Target, a bacterial SRPBCC family protein: MADTVSESVKINATPEEVMAVIANLEDYPNWGGGFTGVEIVSTHDDGAAKDVAFSIATPMGKDTYEISYIWTGNDGVSWTLNNDEDGKPKSSMMKKLAGSYTLEAEGSGTKVTYELEIDPKIPMMGFMKKKAAATIVDQALNGLKKRVES

Starting binder, a nanobody: EVQLVESGGGLVQPGGSLRLSCAASGRFSRLIGMGWYRQAPGKGRELVAGISGNGGDTGYADSVKGRFTISRDNAKNTLYLQMNSLRPEDTAVYYCAFVDLVLEGRYSYLEHYWGQGTLVTVSS

Computed backbone of the complex, before any changes:
Amino acid sequence: MADTVSESVKINATPEEVMAVIANLEDYPNWGGGFTGVEIVSTHDDGAAKDVAFSIATPMGKDTYEISYIWTGNDGVSWTLNNDEDGKPKSSMMKKLAGSYTLEAEGSGTKVTYELEIDPKIPMMGFMKKKAAATIVDQALNGLKKRVES
Amino acid sequence: EVQLVESGGGLVQPGGSLRLSCAASGRFSRLIGMGWYRQAPGKGRELVAGISGNGGDTGYADSVKGRFTISRDNAKNTLYLQMNSLRPEDTAVYYCAFVDLVLEGRYSYLEHYWGQGTLVTVSS
């Protein structure tokens, strides 16, 4: 809660059009910052992706993390970082990760709000965590806007 | 590629002072911040002090607050740790780290660059 970063952007598309891009997880390597692969590990009863493993290329090699999605139609989506059976985070870099997109119709467009909280495994001062989260949020929103409006 | 070189460690008596330096070379995408960490024998690596990429914010572990000062030289991309009133429990290998958010077109990730460490021993 206290470490959550939130930013908004107006996208010139309907909530349905924006959510279609957000939900097209397999396309993320083509426009989402840093992703090289996406694997749907499990689905909800309605077929929507539930557990999803993302891959990131780093100078030290491939890295992955796994999150669980909760979808609310065209109103948004939230996610949290999964733990394994021993309670260890399914991420090489993060202890905790939580985020959401919230979509609100706004005129002929959509106001998209992105909230993100990160807790890296390597200890960081709070102001650094917030700056990193804010930078990630800003890049994600701008990337989404560009992808939707292109 | 980014390289970090620490210097300034050594043997000092309790109550003494040392100044650690960390010279960085290479390119950063979006420098989030920098910090000093330390690792005593048999213990994990702990955060000692941090400073934001633009130098506007600083923070310290409670154990060093009031005794240690983190600073940077904007022109030389160099990080410092001034350590005063040193105690035997400050004995550790000190590491600097630069934290970058790498933005390369389609990629974005946090990268921690580390130096090799410099030993500080506080003993009579």
């Amino acid at each position: 809660m206290a470490d959550t970063v939130s930013e908004s952007v107006k996208i010139n598309a309907t909530p349905e059009e924006v959510m279609a891009v957000i939900a097209n997880l397999e396309d993320y390597p083509n426009w989402g910052g840093g992703f090289t692969g996406v694997e749907i590990v499990s689905t909800h009863d309605d077929g929507a992706a539930k557990d999803v493993a993302f891959s990131i290329a780093t100078p030290m090699g491939k890295d992955t993390y796994e999150i669980s999605y909760i979808w609310t139609g065209n109103d948004g989506v939230s996610w949290t970082l999964n733990n394994d059976e021993d309670g260890k985070p399914k991420s090489s870099m993060m202890k905790k990760l939580a985020g959401s997109y919230t979509l609100e119709a706004e005129g002929s467009g959509t106001k998209v709000t992105y909230e993100l909280e990160i807790d890296p495994k390597i200890p960081m001062m709070g102001f650094m965590k917030k700056k990193a989260a804010a930078t990630i949020v800003d890049q994600a929103l701008n990337g989404l806007k560009k992808r939707v409006e292109s | 590629e980014v390289q970090l070189v620490e210097s300034g460690g050594g043997l000092v008596q309790p109550g003494g002072s040392l100044r650690l330096s960390c010279a960085a070379s290479g390119r950063f995408s979006r420098l989030i911040g920098m910090g000093w960490y330390r690792q005593a024998p048999g213990k994990g690596r702990e955060l000692v002090a941090g400073i934001s990429g633009n130098g506007g914010d600083t923070g310290y572990a409670d154990s060093v607050k009031g005794r240690f000062t983190i600073s940077r030289d904007n022109a030389k991309n160099t990080l410092y740790l001034q350590m005063n009133s040193l105690r035997p429990e400050d004995t550790a290998v000190y590491y600097c780290a630069f934290v970058d958010l790498v933005l390369e077109g389609r990629y974005s990730y946090l990268e921690h660059y580390w130096g090799q460490g410099t030993l500080v021993t506080v003993s009579s």

The site combines a helical face of the target (F127, M128, K131, A132, T135, I136, Q139), a greasy loop (I122 to M125), a glycine-rich loop beside W31 and F35, and the stretch from I56 to M60. The nanobody meets it with all three CDRs and framework residues Y37, L47 and W114. Numbering runs sequentially along each chain, without an antibody scheme. Every structure and outcome here comes from a model's prediction, and none from an experiment.

Each mutant carries several swaps in the binder and is compared with the current lead, initially the starting nanobody.

## Mutant 1

Q: Is I32F+G33K+I51F predicted to help or harm binding?

A: It harms predicted binding badly. Binder I32 nestles against target M128, K131 and A132, while G33 and I51 graze M128. The mutant cannot be placed reliably. Three enlargements so close together may crowd the helix.

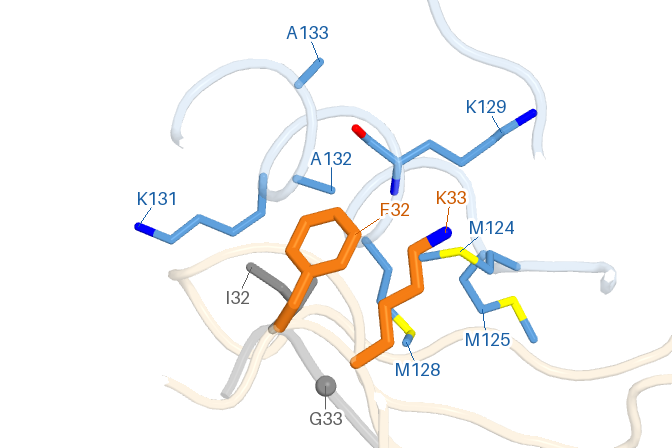
I32F+G33K overlaid on the earlier pose near target M128, K131 and A132, with old side chains gray, new ones orange and target residues blue. In every panel, a dashed line is a polar contact in that particular model; some don't hold up in repeat predictions, and the text doesn't count them.

## Mutant 2

Q: Which way does R106K+Y107T move predicted binding?

A: Neither way, appreciably. In CDR3, R106 only skims the target's glycine-rich loop, whereas K106 rests on W31 and hydrogen-bonds to the backbone of N30, G33 and G34. T107 keeps the tyrosine's contact with target G34 and adds a hydrogen bond. Such bonds may merely replace those made with water.

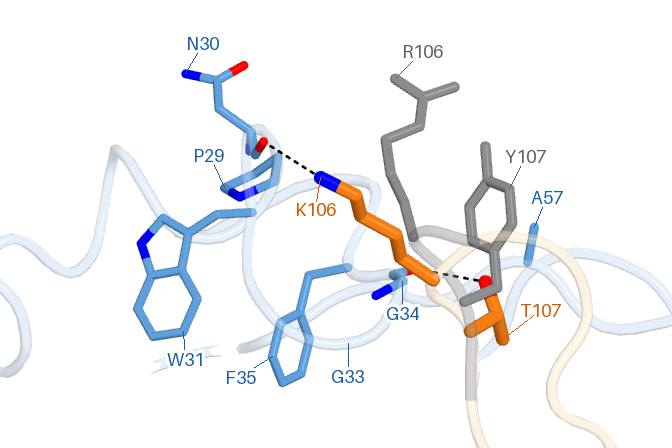
R106K+Y107T beside target N30, W31, G33 and G34.

## Mutant 3

Q: Does R30Q+T58Y make a better or a worse binder in the model?

A: Neither; it stays comparable. In CDR1, glutamine loosens the arginine's contact with target T135. Binder position 58 only brushes target F127, as threonine or tyrosine. Both positions seem peripheral.

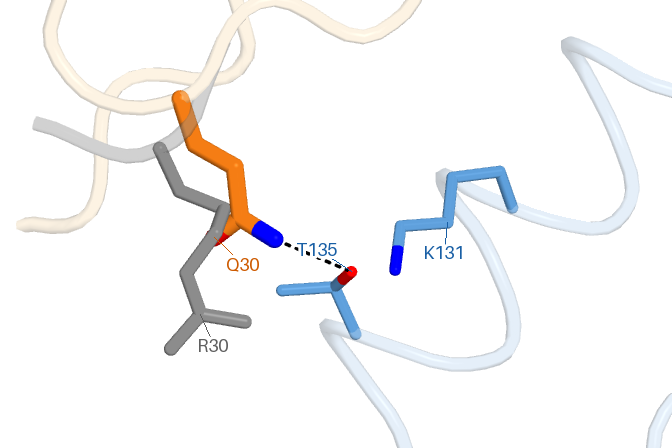
R30Q beside target K131 and T135.

## Mutant 4

Q: Is R106Y+H112F likely to reinforce the interaction?

A: Yes, the model has it reinforced. Where R106 skims the loop, Y106 lies against target W31, G143 and K146. Binder H112 meets target I122, but F112 also reaches M93 and M124. Both CDR3 swaps plausibly bury more nonpolar surface, though their shares cannot be separated. This mutant becomes the current lead, and both swaps carry forward.

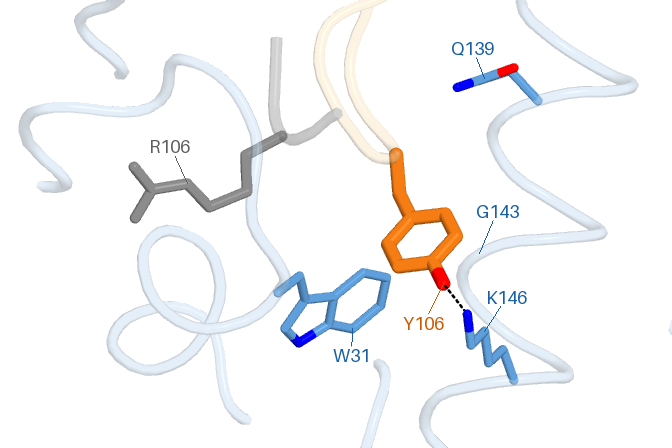
R106Y near target W31, G143 and K146, with the old binder overlaid on the new pose.

## Mutant 5

Q: With S52W+D57F+E104Y, is the target expected to be held more firmly than by the current lead?

A: No, far less firmly. In the lead, CDR2's S52 and D57 rest on target F127, and CDR3's E104 on target G33. With three aromatics in their place, no dependable pose emerges. Rings might seem natural partners for F127, but there may be too little room.

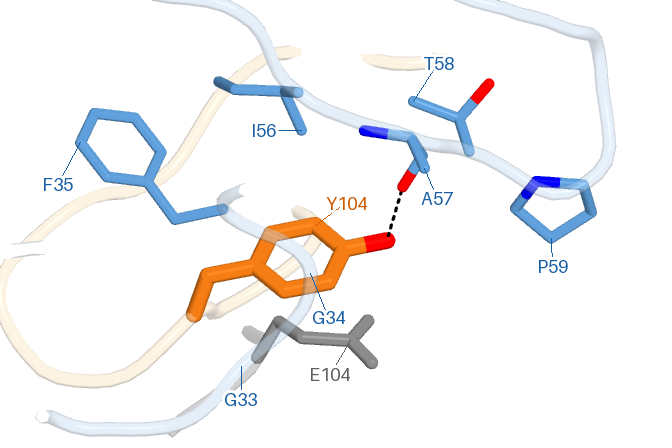
E104Y near target G33, G34 and F35.

## Mutant 6

Q: Does I32A+Y106N weaken predicted binding?

A: Yes, greatly. Isoleucine at binder position 32 spans target M128, K131 and A132; alanine scarcely reaches A132. N106 keeps target G143 but loses W31 and K146, and binder F112 parts from target M93. Trimming two large side chains probably sacrifices too much buried surface.

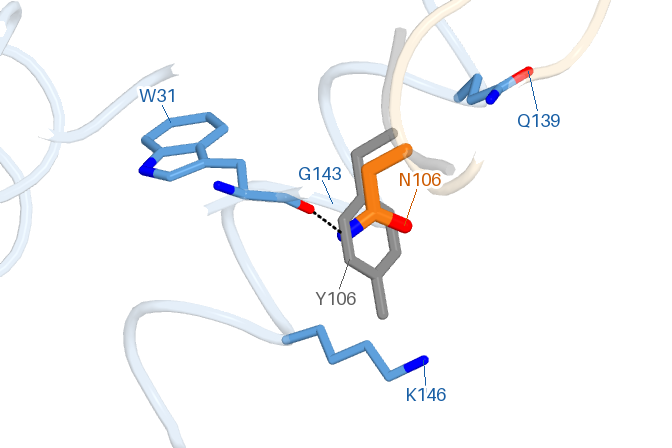
Y106N near target W31, G143 and K146.

## Mutant 7

Q: Does the model say G50E+S52E+L103Y helps or harms?

A: It harms, severely. Binder G50 hardly meets the target, whereas E50 presses on M125 and F127 and hydrogen-bonds to the G126 backbone. E52, like serine, contacts target F127. Y103 loses the leucine's hold on target T135 and Q139. The pose shifts, pulling binder I32 off target M128 and A132. Two carboxylates on a greasy surface may be costly, as may the lost leucine.

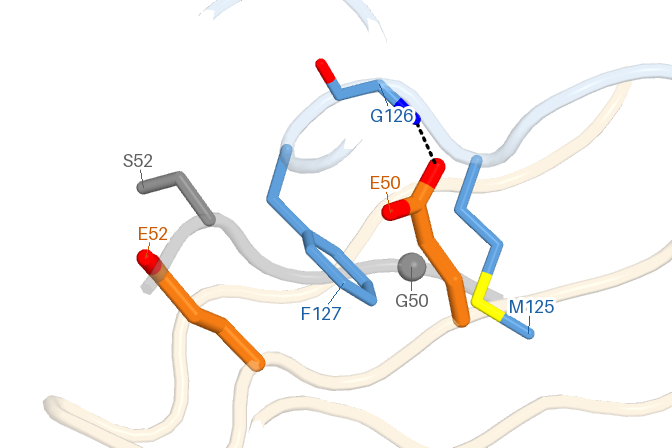
G50E+S52E beside target M125, G126 and F127.

## Mutant 8

Q: In which direction does predicted binding go with G50D+Y107L?

A: Downward. D50 adds contacts with target M125 and F127 and a hydrogen bond to the M125 backbone, perhaps too little to repay burying a charge. In the current lead, Y107 touches target F35 and I56; leucine keeps only F35. Nearby contacts also rearrange, with binder L101 leaving target A132.

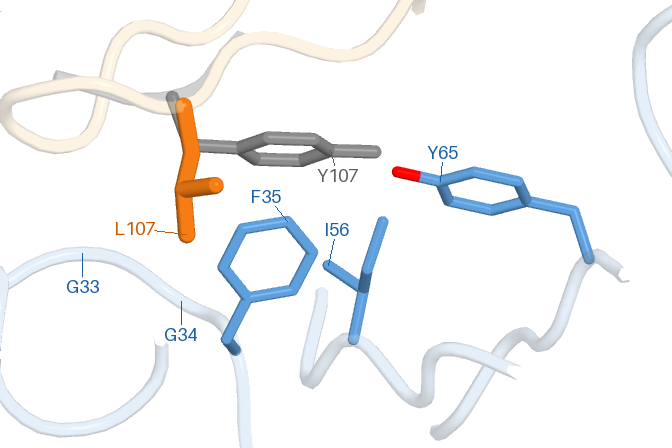
Y107L near target F35 and I56.

## Mutant 9

Q: Better or worse: what is the prediction for D57T+Y107W+Y109L?

A: Much the same. T57 meets target F127 as aspartate does, so the charge seems dispensable. W107 trades target F35 and I56 for G32. In CDR3, L109 keeps target T58 but gives up I56 and P59. The contacts do not explain why these losses cost so little.

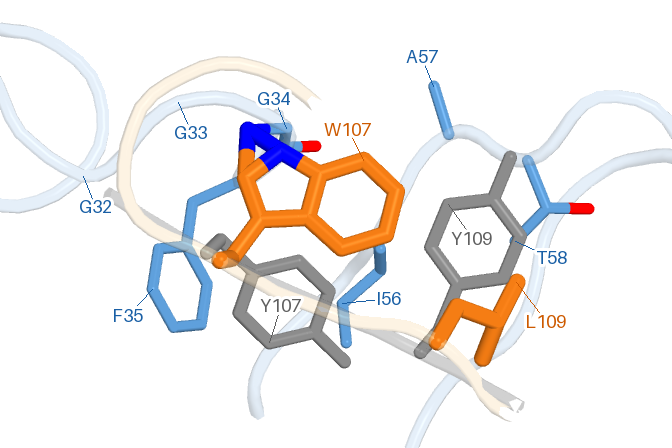
Y107W+Y109L near target G32, F35, I56 and T58.

## Mutant 10

Q: Should we expect G59V+L103N to strengthen the interaction?

A: No, the prediction is that it is badly undermined, with no trustworthy pose. Binder G59 lies at the fringe of target M125 and F127, and L103 leans on target T135 and Q139. Valine may not fit where glycine does, and asparagine offers the helix less nonpolar surface. Either could be responsible.

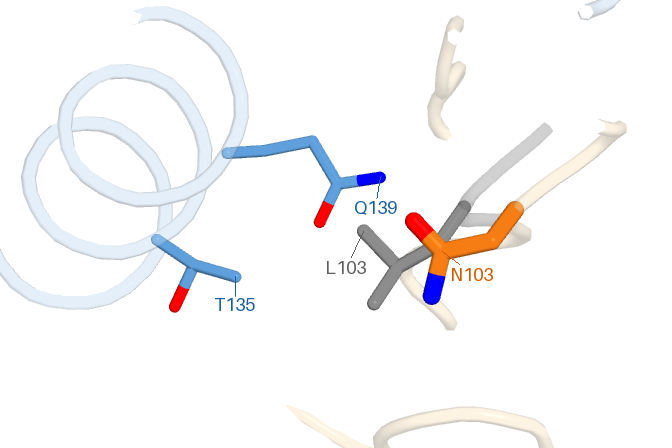
L103N overlaid on the earlier pose beside target T135 and Q139.

## Mutant 11

Q: Does T58L+L101Y give a firmer modelled grip than the current lead?

A: No, a less firm one. Binder position 58 still only brushes target F127. CDR3's L101 sits on target A132, T135 and I136, while tyrosine exchanges A132 for Q139. Binder Y106 and F35's neighbor Y107 lose target W31 and F35, respectively, and binder L110 moves from target P120 to A132. The larger ring may be displacing CDR3.

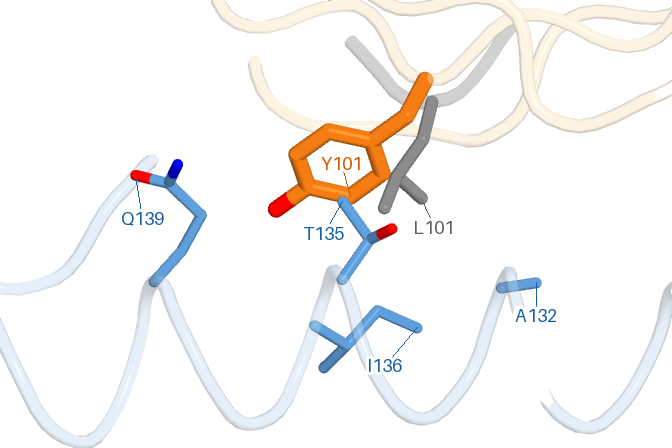
Y101, from L101Y, against the target helix at A132, T135, I136 and Q139.

## Mutant 12

Q: Is the binder predicted to be weaker with G33A+L101I?

A: No, it is essentially unchanged. I101 preserves the leucine's contacts with target A132, T135 and I136, as suits a side chain of equal size. Binder A33 reaches target M128, which glycine only grazes, but binder I32 and V99 lose that methionine. This looks like an even exchange.

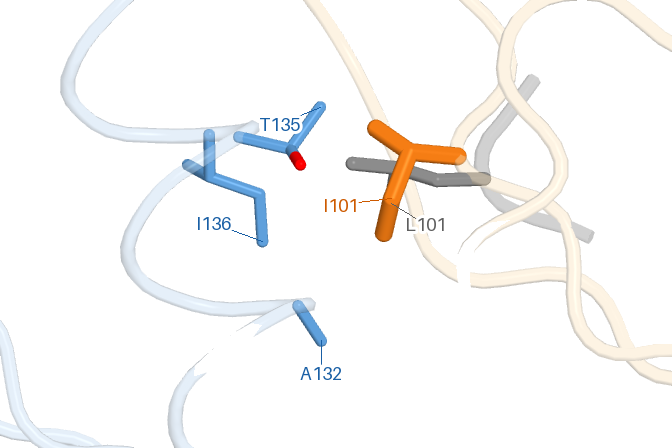
L101I beside target A132, T135 and I136.

## Mutant 13

Q: Help or harm: how does G50D+Y107D fare in the model?

A: It does great harm, and no credible pose remains. Aspartates replace the glycine near target M125 and F127 and the tyrosine on target F35 and I56. Mutant 8 differs only in having leucine at 107, and it loses less. That suggests a charge suits this nonpolar patch poorly.

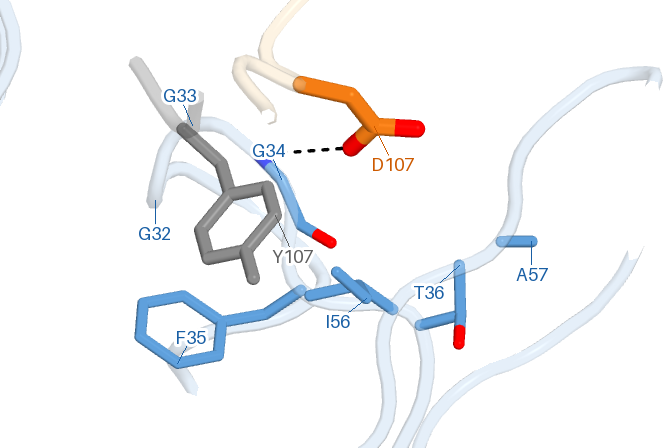
Y107D near target G34, F35 and I56.

## Mutant 14

Q: Up or down: where does S52P+D57H+Y106R take predicted binding?

A: Sharply down. P52 keeps serine's contact with target F127, while H57 loosens aspartate's. R106 touches target W31 and makes backbone hydrogen bonds with G33 and G34, but lacks the tyrosine's contacts with G143 and K146. Binder Y107 loses target F35, and binder F112 loses target M93. Restoring arginine may unsettle CDR3, and proline may strain CDR2.

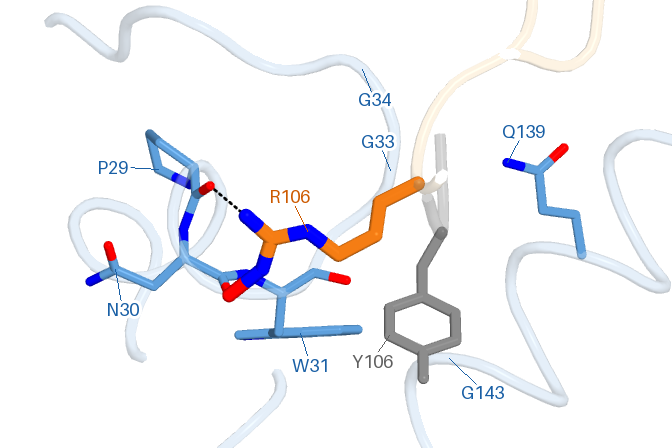
Y106R near target W31, G33, G34 and G143.

## Mutant 15

Q: Is I51K+S52N+L110I computed to be a better binder or a worse one?

A: A worse one. K51, like isoleucine, only skirts target F127 and M128, and N52 retains serine's contact with F127. CDR3's L110 sits on target P120, whereas I110 lightly touches it and its surroundings, including M93 and M94. The changed branching may fit less snugly, and lysine may disturb a position that usually faces the nanobody's core.

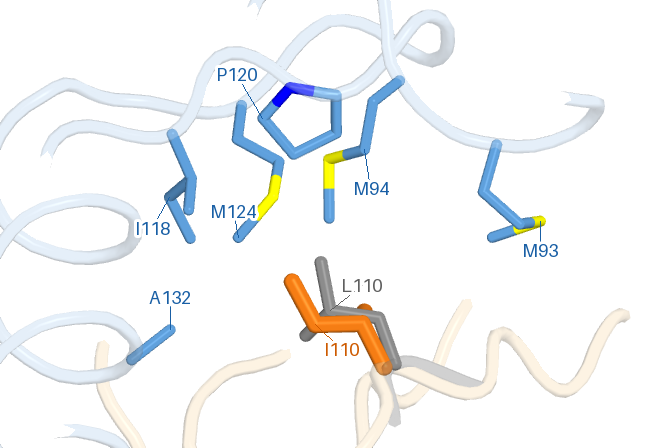
L110I near target M93, M94 and P120.

## Mutant 16

Q: Is the interaction likely to be reinforced by V99I+Y107F+E111W?

A: Yes, it is predicted to be stronger. Binder V99 rests on target M128, while I99 only brushes M124 and M128. Without the hydroxyl, F107 leaves target I56 and joins the target's aromatic Y28, W31 and F35. E111 hardly reaches target M60, but W111 covers T58, P59 and M60. Binder Y109 also gains a hydrogen bond to the backbone of target A57. The two rings are plausible sources of the gain, though neither is tested alone. This mutant becomes the current lead.

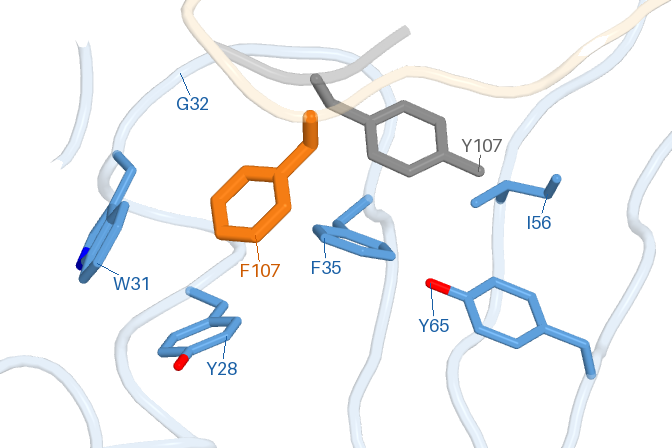
Y107F near target Y28, W31, F35 and I56.

## The resulting design

Mutant 16 is the best overall, carrying V99I+R106Y+Y107F+E111W+H112F, all in CDR3. Its predicted binding is far better than that of the starting nanobody, and the model is moderately confident in the interface.

Final binder: EVQLVESGGGLVQPGGSLRLSCAASGRFSRLIGMGWYRQAPGKGRELVAGISGNGGDTGYADSVKGRFTISRDNAKNTLYLQMNSLRPEDTAVYYCAFIDLVLEGYFSYLWFYWGQGTLVTVSS

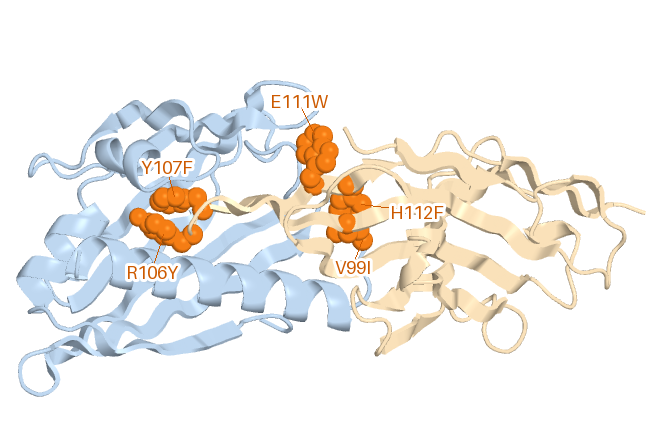
The whole final complex, with the target pale blue, the binder pale orange and side chains that differ from the start as orange spheres.

## What this target wants

The predictions favor an aromatic-rich CDR3 spread over the target's nonpolar patches. Binder F107 meets target Y28, W31 and F35; Y109 and W111 cover the stretch from I56 to M60; F112 meets I122 and M124; and Y106 sits on G143.

Along the target helix, they favor medium aliphatic side chains: binder I32, leucine or isoleucine at 101, and L103. Binder L110 and framework Y37, L47 and W114 hold the target's P120 to M125 segment. Near target F127, the favored designs keep binder G50, S52 and G59 small, while binder positions 30 and 58 appear more forgiving.

The predictions disfavor mutants with acids at binder positions 50 or 107, added bulk at 32, 52 or 101, or shrunken side chains at 32, 103 or 106. Because swaps come in groups, most of these position-level lessons remain inferences. Extra hydrogen bonds alone are no sign of progress here; both predicted gains come with broader nonpolar packing.